# Substitutions in an antibody Fv against an ACT domain

Target, the ACT domain of Photobacterium angustum GTP pyrophosphokinase: TVRVTASERNGLLKELTNTLMNEKVKVAGMKSRVDYKKQMSIMDFELELTDLEVLGRVLKRIEQVKDVAEAKRLYG

Starting Fv: VH: QVQLVQSGAEVKKPGASVKVSCKAFGYTFGDYLIHWVRQAPGQGLEWVGWIYPPLGLTNYAQKFQGRVTMTRDTSISTAYMELSRLRSDDTAVYYCARMDLGEDSGYLMDYWGQGTMVTVSS VL: DIQMTQSPSSVSASVGDRVTIACRASQSVNNNLNWYQQRPGKAPQLLIYAASNLQSGVPSRFSGSGSGTDFTLTINSLQPEDFATYYCQQLSISGATFGGGTKLEIK

Modelled complex:
Amino acid sequence: TVRVTASERNGLLKELTNTLMNEKVKVAGMKSRVDYKKQMSIMDFELELTDLEVLGRVLKRIEQVKDVAEAKRLYG
Amino acid sequence: QVQLVQSGAEVKKPGASVKVSCKAFGYTFGDYLIHWVRQAPGQGLEWVGWIYPPLGLTNYAQKFQGRVTMTRDTSISTAYMELSRLRSDDTAVYYCARMDLGEDSGYLMDYWGQGTMVTVSS
Amino acid sequence: DIQMTQSPSSVSASVGDRVTIACRASQSVNNNLNWYQQRPGKAPQLLIYAASNLQSGVPSRFSGSGSGTDFTLTINSLQPEDFATYYCQQLSISGATFGGGTKLEIK
Repeated sequence: TVRVTASERNGLLKELTNTLMNEKVKVAGMKSRVDYKKQMSIMDFELELTDLEVLGRVLKRIEQVKDVAEAKRLYG
Repeated sequence: QVQLVQSGAEVKKPGASVKVSCKAFGYTFGDYLIHWVRQAPGQGLEWVGWIYPPLGLTNYAQKFQGRVTMTRDTSISTAYMELSRLRSDDTAVYYCARMDLGEDSGYLMDYWGQGTMVTVSS
Repeated sequence: DIQMTQSPSSVSASVGDRVTIACRASQSVNNNLNWYQQRPGKAPQLLIYAASNLQSGVPSRFSGSGSGTDFTLTINSLQPEDFATYYCQQLSISGATFGGGTKLEIK
């Protein structure tokens, strides 16, 4: 699972999914919520990855998307 | 001209499943979310979930988690909603509606399908 | 989970009247608040988006106002085609919540 924390805006989902498609990553699912304390959108993407180098590249590219504050892997 | 055309009315027994289709015309299917919203007779509108067609990503209202499955066939610009283990209180008109994901769009449902009546009766 | 409370549940009015419908969110939705009209037997139609923006093709007698938690739809000089049910809606990628609806009936 990759958690993306970003300032909420329309169009963010489209940009994030385009980023994942361009990296040829399979997305098995997504959940989203708002962190009211930080006033941020939190999106958890379930990715099917077998390679840590691909994960590193994906996280870096996601963090380059406008309004994204953080992208990180969730363990567990 | 933008249009969403849904499949016809369904009559089902409790415990069965129903699958409703929503075919999109006049726009790029992959640029929009498809929401599903239902309305029981004489009642208000209730959001069921959405699907994002390019990846088949879905987001379901918690009430429907475990009973609803949304899919799509991008080759025919069609979204589907399947609701299982039907009960009498699932009787409703089911609508599809699109939402633009463009950066300058607002969060809104600008075009709606005509609705599909699903009746669940013993 | 954001709840939308809409009032009144029904209004009786005459052609030419001004009608005001209120919608309250259980927490701030900023301006992410839409209004829909639903005529009997028809799908809802978008009237107002982002609290105050008129959708293309919607007559200027409709207006929306508010931000945060308290929102208002106003219909000036009611016409016969305006007798319908009106819903407010908060909407984001996390989901949607509709108000309970306001049925506007001819007096």

The site spans a loop (E8 to N10), a helix (including L13, K14, T17 and M21), and strands with adjoining loops (including M30, S32, V34, Y36 and Q39). Binder residues are marked HC for heavy chain or LC for light chain, and unmarked residues are the target's. Numbering is sequential along each chain. All structures and binding effects here are computed, not measured.

## HC W50L

Problem: Is the HC W50L variant predicted to bind more strongly?

Solution: No, it appears to bind more weakly. In CDR-H2, HC W50 rests against L13 and M30. Leucine may be too small to cover this hydrophobic patch, but the variant cannot be placed reliably. The starting design remains the running best.

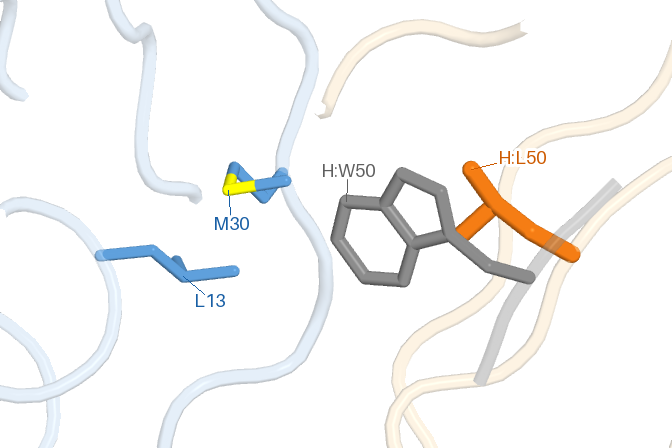
HC W50L beside L13 and M30, with the old side chain gray, the new one orange and target residues blue. The close-ups each come from a single predicted structure, whose polar contacts are dashed; only those that persist from model to model count as bonds in the text.

## HC L33G

Problem: Is HC L33G likely to hurt the interaction?

Solution: No, predicted binding stays about the same. Glycine removes a faint CDR-H1 contact with L13. Elsewhere, gains and losses may cancel: HC Y107 reaches L13, for example, while HC D31 loses its salt bridge to K14. The substitution is dropped.

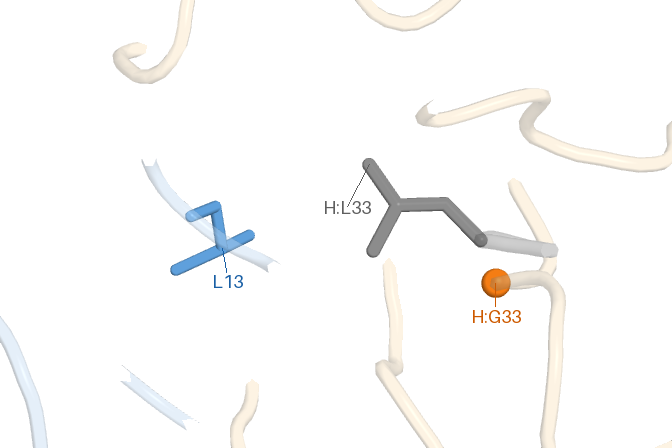
HC L33G beside L13.

## HC L101G and LC S94T

Problem: Suppose HC L101G and LC S94T are introduced. What happens to binding?

Solution: It is predicted to weaken greatly. In CDR-H3, HC L101 lies against K14 and shares a backbone hydrogen bond with G11, while LC S94 in CDR-L3 grazes S32 to V34. The variant has no dependable model, and neither substitution can be blamed alone. Both are discarded.

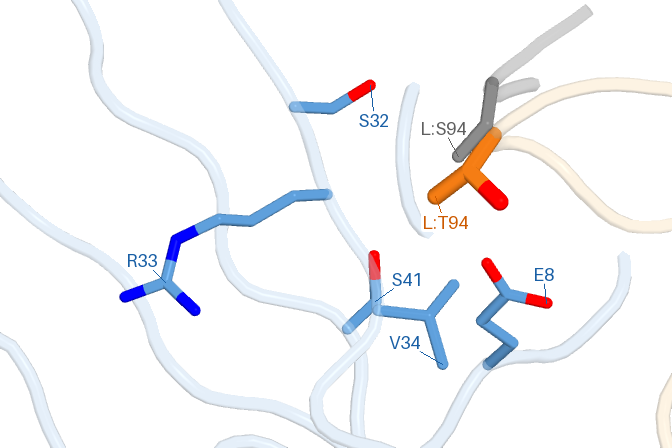
LC S94T near S32, R33 and V34.

## HC G106P

Problem: If we make HC G106P, do we lose affinity?

Solution: No, we gain predicted affinity. Both residues hydrogen-bond to N10 through the backbone, so proline may help by stiffening CDR-H3. Elsewhere, LC N30 gains a hydrogen bond to Q39, though HC G102 and HC Y107 lose bonds to N10. This becomes the running best.

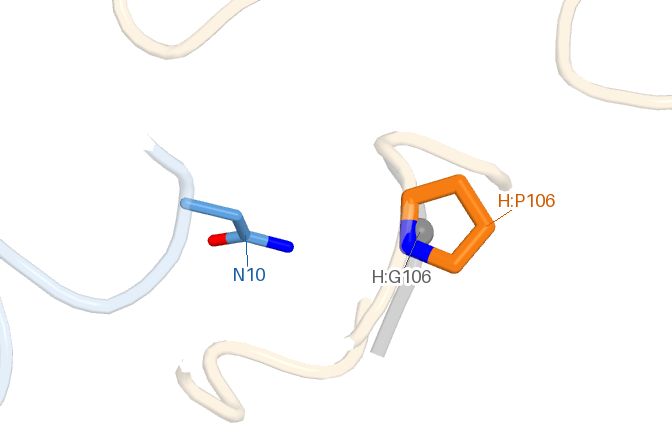
HC G106P beside N10.

## HC M99Q

Problem: Weaker or stronger: the binder with HC M99Q?

Solution: Stronger, by prediction. Methionine at this CDR-H3 position makes no stable target contact, whereas glutamine hydrogen-bonds to N10. Its amide plausibly suits this polar spot better. Light-chain contacts with Y36 and Q39 also appear, and the substitution is kept.

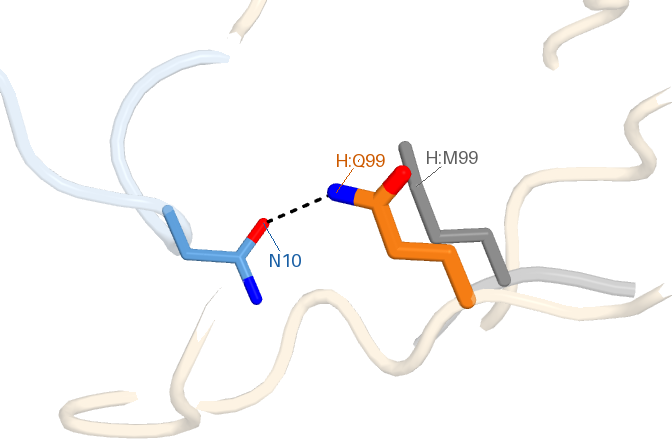
HC M99Q beside N10.

## HC D31L and HC S105V

Problem: Is the variant with HC D31L and HC S105V predicted to bind more strongly?

Solution: No, it appears comparable. Leucine gives up the CDR-H1 salt bridge to K14, suggesting that the bridge is dispensable. Valine retains serine's bond to N10, which uses the binder's backbone. Neither is kept.

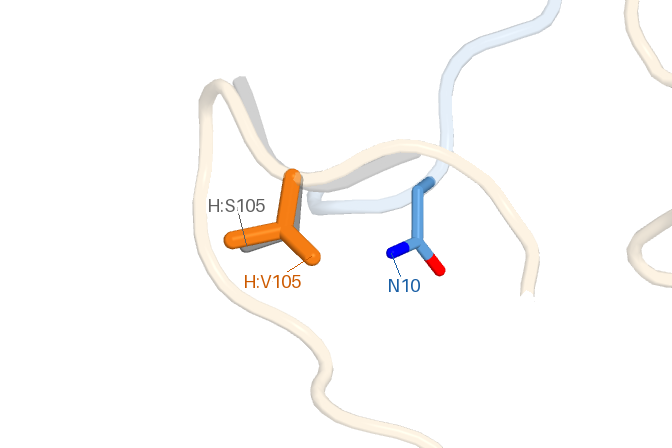
HC S105V beside N10.

## LC N30S and LC S92K

Problem: Are LC N30S and LC S92K likely to hurt the interaction?

Solution: No, it is expected to stay much the same. The shorter serine in CDR-L1 loses the hydrogen bond to Q39, while lysine in CDR-L3 settles against E8, perhaps compensating. The running best stands.

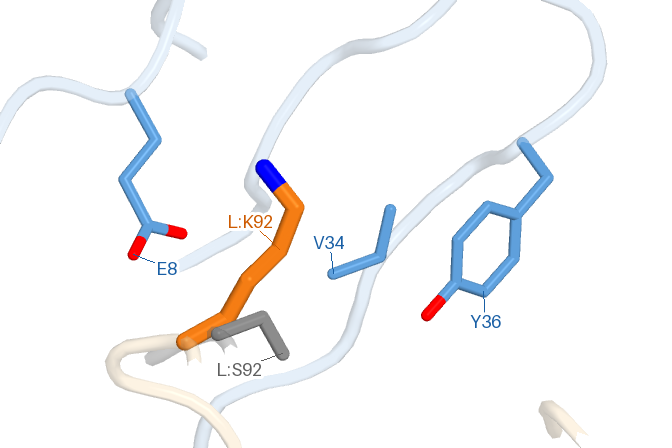
LC S92K near E8, V34 and Y36.

## HC P54L and LC S28N

Problem: Suppose we introduce HC P54L and LC S28N. How does binding respond?

Solution: It is predicted to improve. Leucine in CDR-H2 reaches M21, where proline has no lasting contact, and LC N28 preserves the backbone bond to Q39. The added hydrophobic contact is a plausible cause, although neither substitution is tested alone. Both carry forward, despite the loss of HC D31's salt bridge.

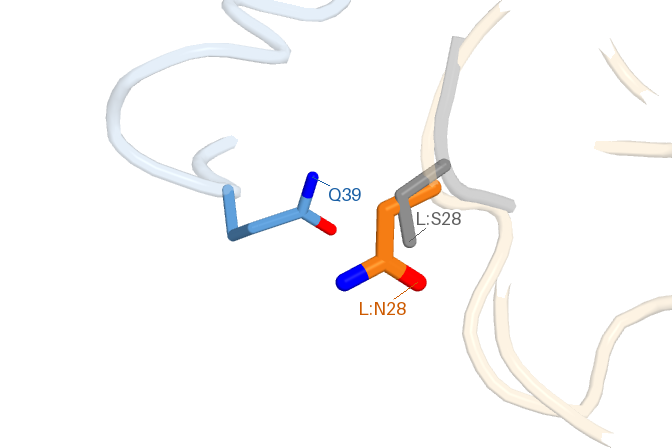
LC S28N beside Q39.

## HC G102D

Problem: If we make HC G102D, does affinity fall?

Solution: No, predicted affinity holds about level. Glycine in CDR-H3 only brushes G11, whereas aspartate forms a salt bridge with K14. The cost of pulling charges out of water may offset that attraction. The substitution is dropped.

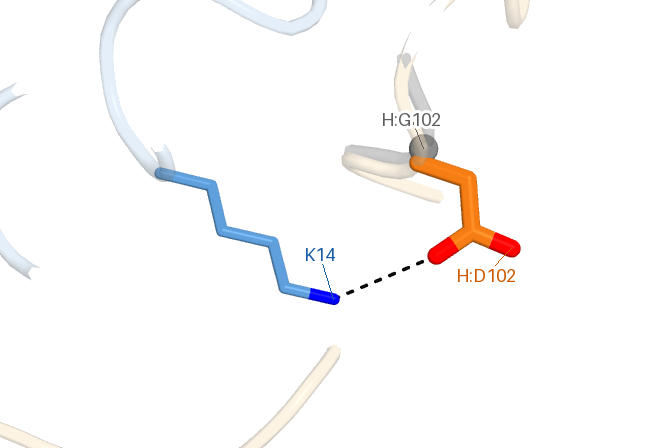
HC G102D beside K14.

## HC Y52D and LC I93L

Problem: Weaker or stronger: the binder with HC Y52D and LC I93L?

Solution: Much weaker, as modelled. HC Y52 covers L13 and T17, but aspartate scarcely reaches T17. LC L93 keeps isoleucine's backbone bonds and L13 contact, with packing shifted from S32 to E8. Trading an aromatic ring for a charge beside the helix seems the likelier cause, though it is not isolated. Neither is kept.

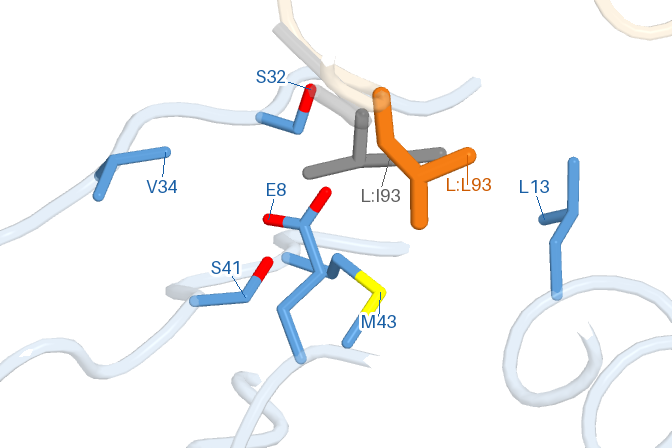
LC I93L near E8, L13 and S32.

## LC N30G and LC S92T

Problem: Are LC N30G and LC S92T predicted to strengthen binding?

Solution: No, the variant appears comparable. Glycine forfeits the hydrogen bond to Q39, while threonine, with its extra methyl group, makes fuller contact with V34 than serine does. The running best is unchanged.

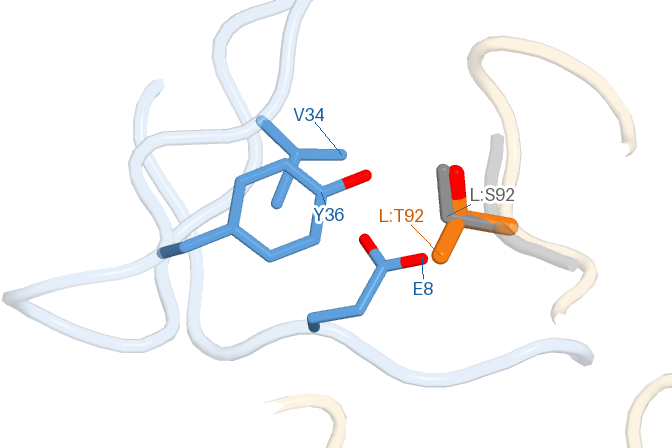
LC S92T near E8, V34 and Y36.

## LC S92V

Problem: Is LC S92V likely to harm the interaction?

Solution: No, little change is predicted. Valine fits against E8 and V34, which serine only skims. LC Q90 gains a hydrogen bond to Y36, but LC I93 loses its backbone bond to S32, possibly evening the balance. This variant is set aside.

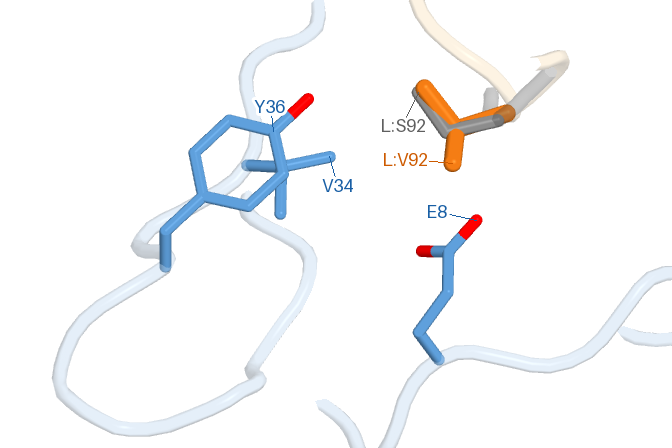
LC S92V near E8, V34 and Y36.

## HC Y107S and LC S92V

Problem: Suppose HC Y107S and LC S92V come together. What happens to binding?

Solution: It is expected to improve. HC Y107 lies along E8 to N10 and hydrogen-bonds to E8, whereas serine bonds to N10. LC V92 again meets E8 and V34. Since valine alone changes little, the gain probably needs HC Y107S, on its own or in partnership. A smaller residue may let CDR-H3 settle better around N10. Both carry forward.

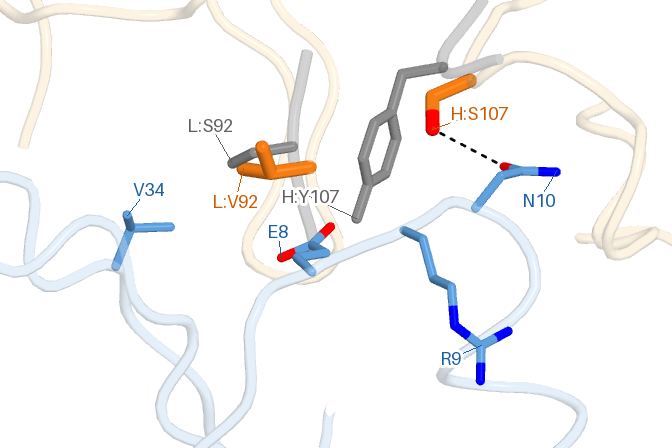
HC Y107S and LC S92V with E8, R9, N10 and V34.

## LC S94L

Problem: If we make LC S94L, do we lose affinity?

Solution: Yes, predicted affinity falls sharply. Serine sits against S32 and R33, with a backbone hydrogen bond to S32. Leucine loses these and contacts V34, which LC V92 no longer does. Its bulk may push CDR-L3 out of position along the strand. Serine stays.

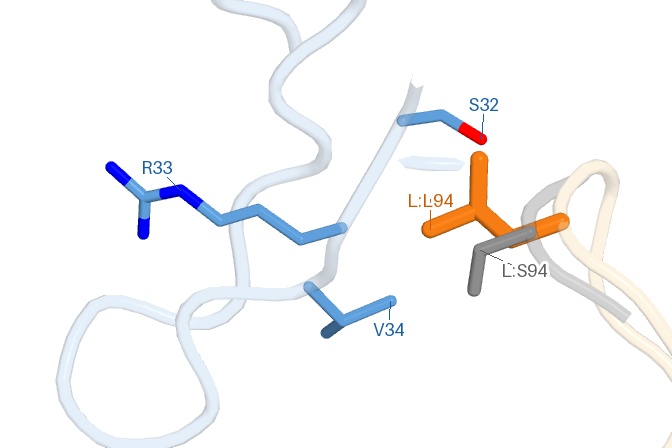
LC S94L beside S32, R33 and V34.

## HC W50V and LC N28H

Problem: Weaker or stronger: the binder with HC W50V and LC N28H?

Solution: Weaker, by prediction. Valine loses tryptophan's contacts with L13 and M30. Histidine keeps the backbone bond to Q39 but no longer packs there, and LC N30 loses its bond to Q39. The result echoes HC W50L, though either substitution may contribute. Both are discarded.

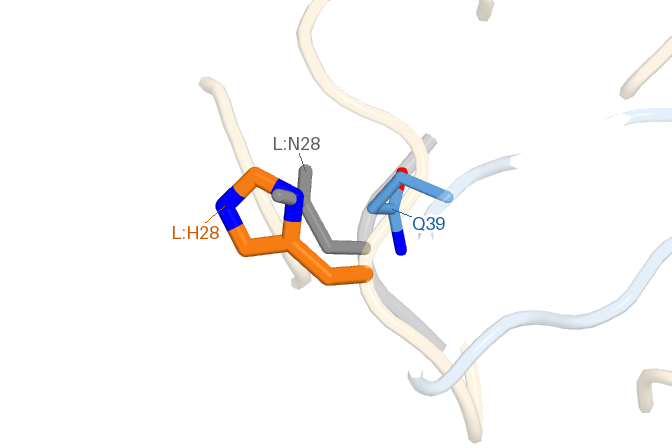
LC N28H beside Q39.

## LC Q27Y

Problem: Is the LC Q27Y variant predicted to bind more strongly?

Solution: No, it appears comparable. Tyrosine in CDR-L1 keeps glutamine's contact with Y36 and adds K37, but LC N28 stops packing against Q39, perhaps cancelling any benefit. The substitution is dropped.

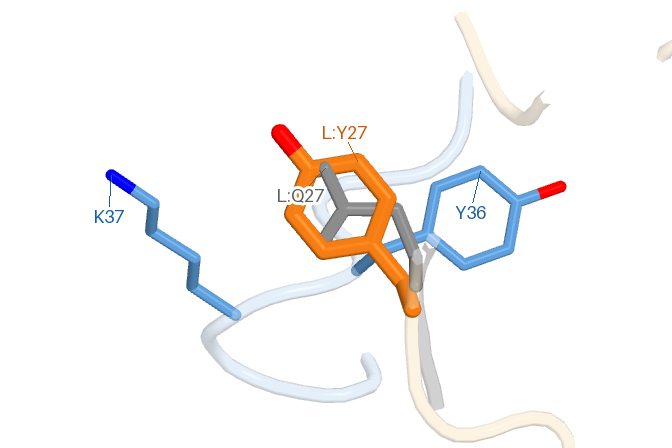
LC Q27Y beside Y36 and K37.

## The final design and what the target wants

The overall best carries HC P54L, HC M99Q, HC G106P, HC Y107S, LC S28N and LC S92V. It is predicted to bind far better than the starting design, with a confidently modelled interface.

Final Fv: VH: QVQLVQSGAEVKKPGASVKVSCKAFGYTFGDYLIHWVRQAPGQGLEWVGWIYPLLGLTNYAQKFQGRVTMTRDTSISTAYMELSRLRSDDTAVYYCARQDLGEDSPSLMDYWGQGTMVTVSS VL: DIQMTQSPSSVSASVGDRVTIACRASQNVNNNLNWYQQRPGKAPQLLIYAASNLQSGVPSRFSGSGSGTDFTLTINSLQPEDFATYYCQQLVISGATFGGGTKLEIK

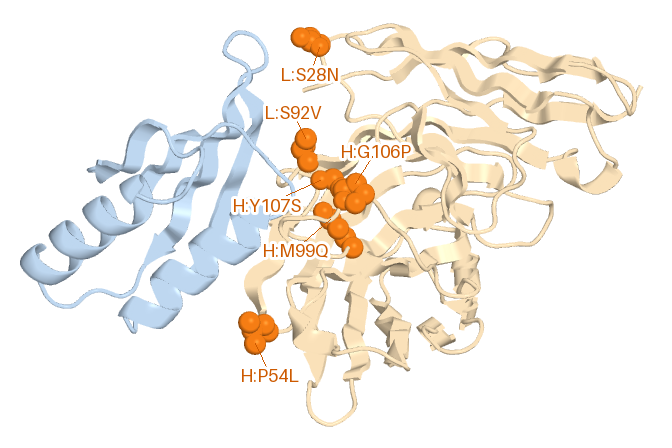
The final complex, with the target pale blue, the binder pale orange and side chains that differ from the start as orange spheres.

The predictions favor large hydrophobic side chains over L13, T17, M21 and M30: aromatic HC W50 and HC Y52, supported by HC L54, HC L55, HC L57 and LC I93. Around N10, they favor neutral hydrogen-bonding partners, HC Q99 and the small HC S107, in a loop containing HC P106. Along the strand, they favor a small LC S94 whose backbone bonds to S32.

Salt bridges to K14 and extra packing from LC 27 or LC 92 alone bring little predicted benefit. The changes to avoid are smaller aliphatic residues at HC 50 and bulk at LC 94. Replacing HC Y52 with aspartate or HC L101 with glycine also looks risky, though that evidence comes only from paired substitutions.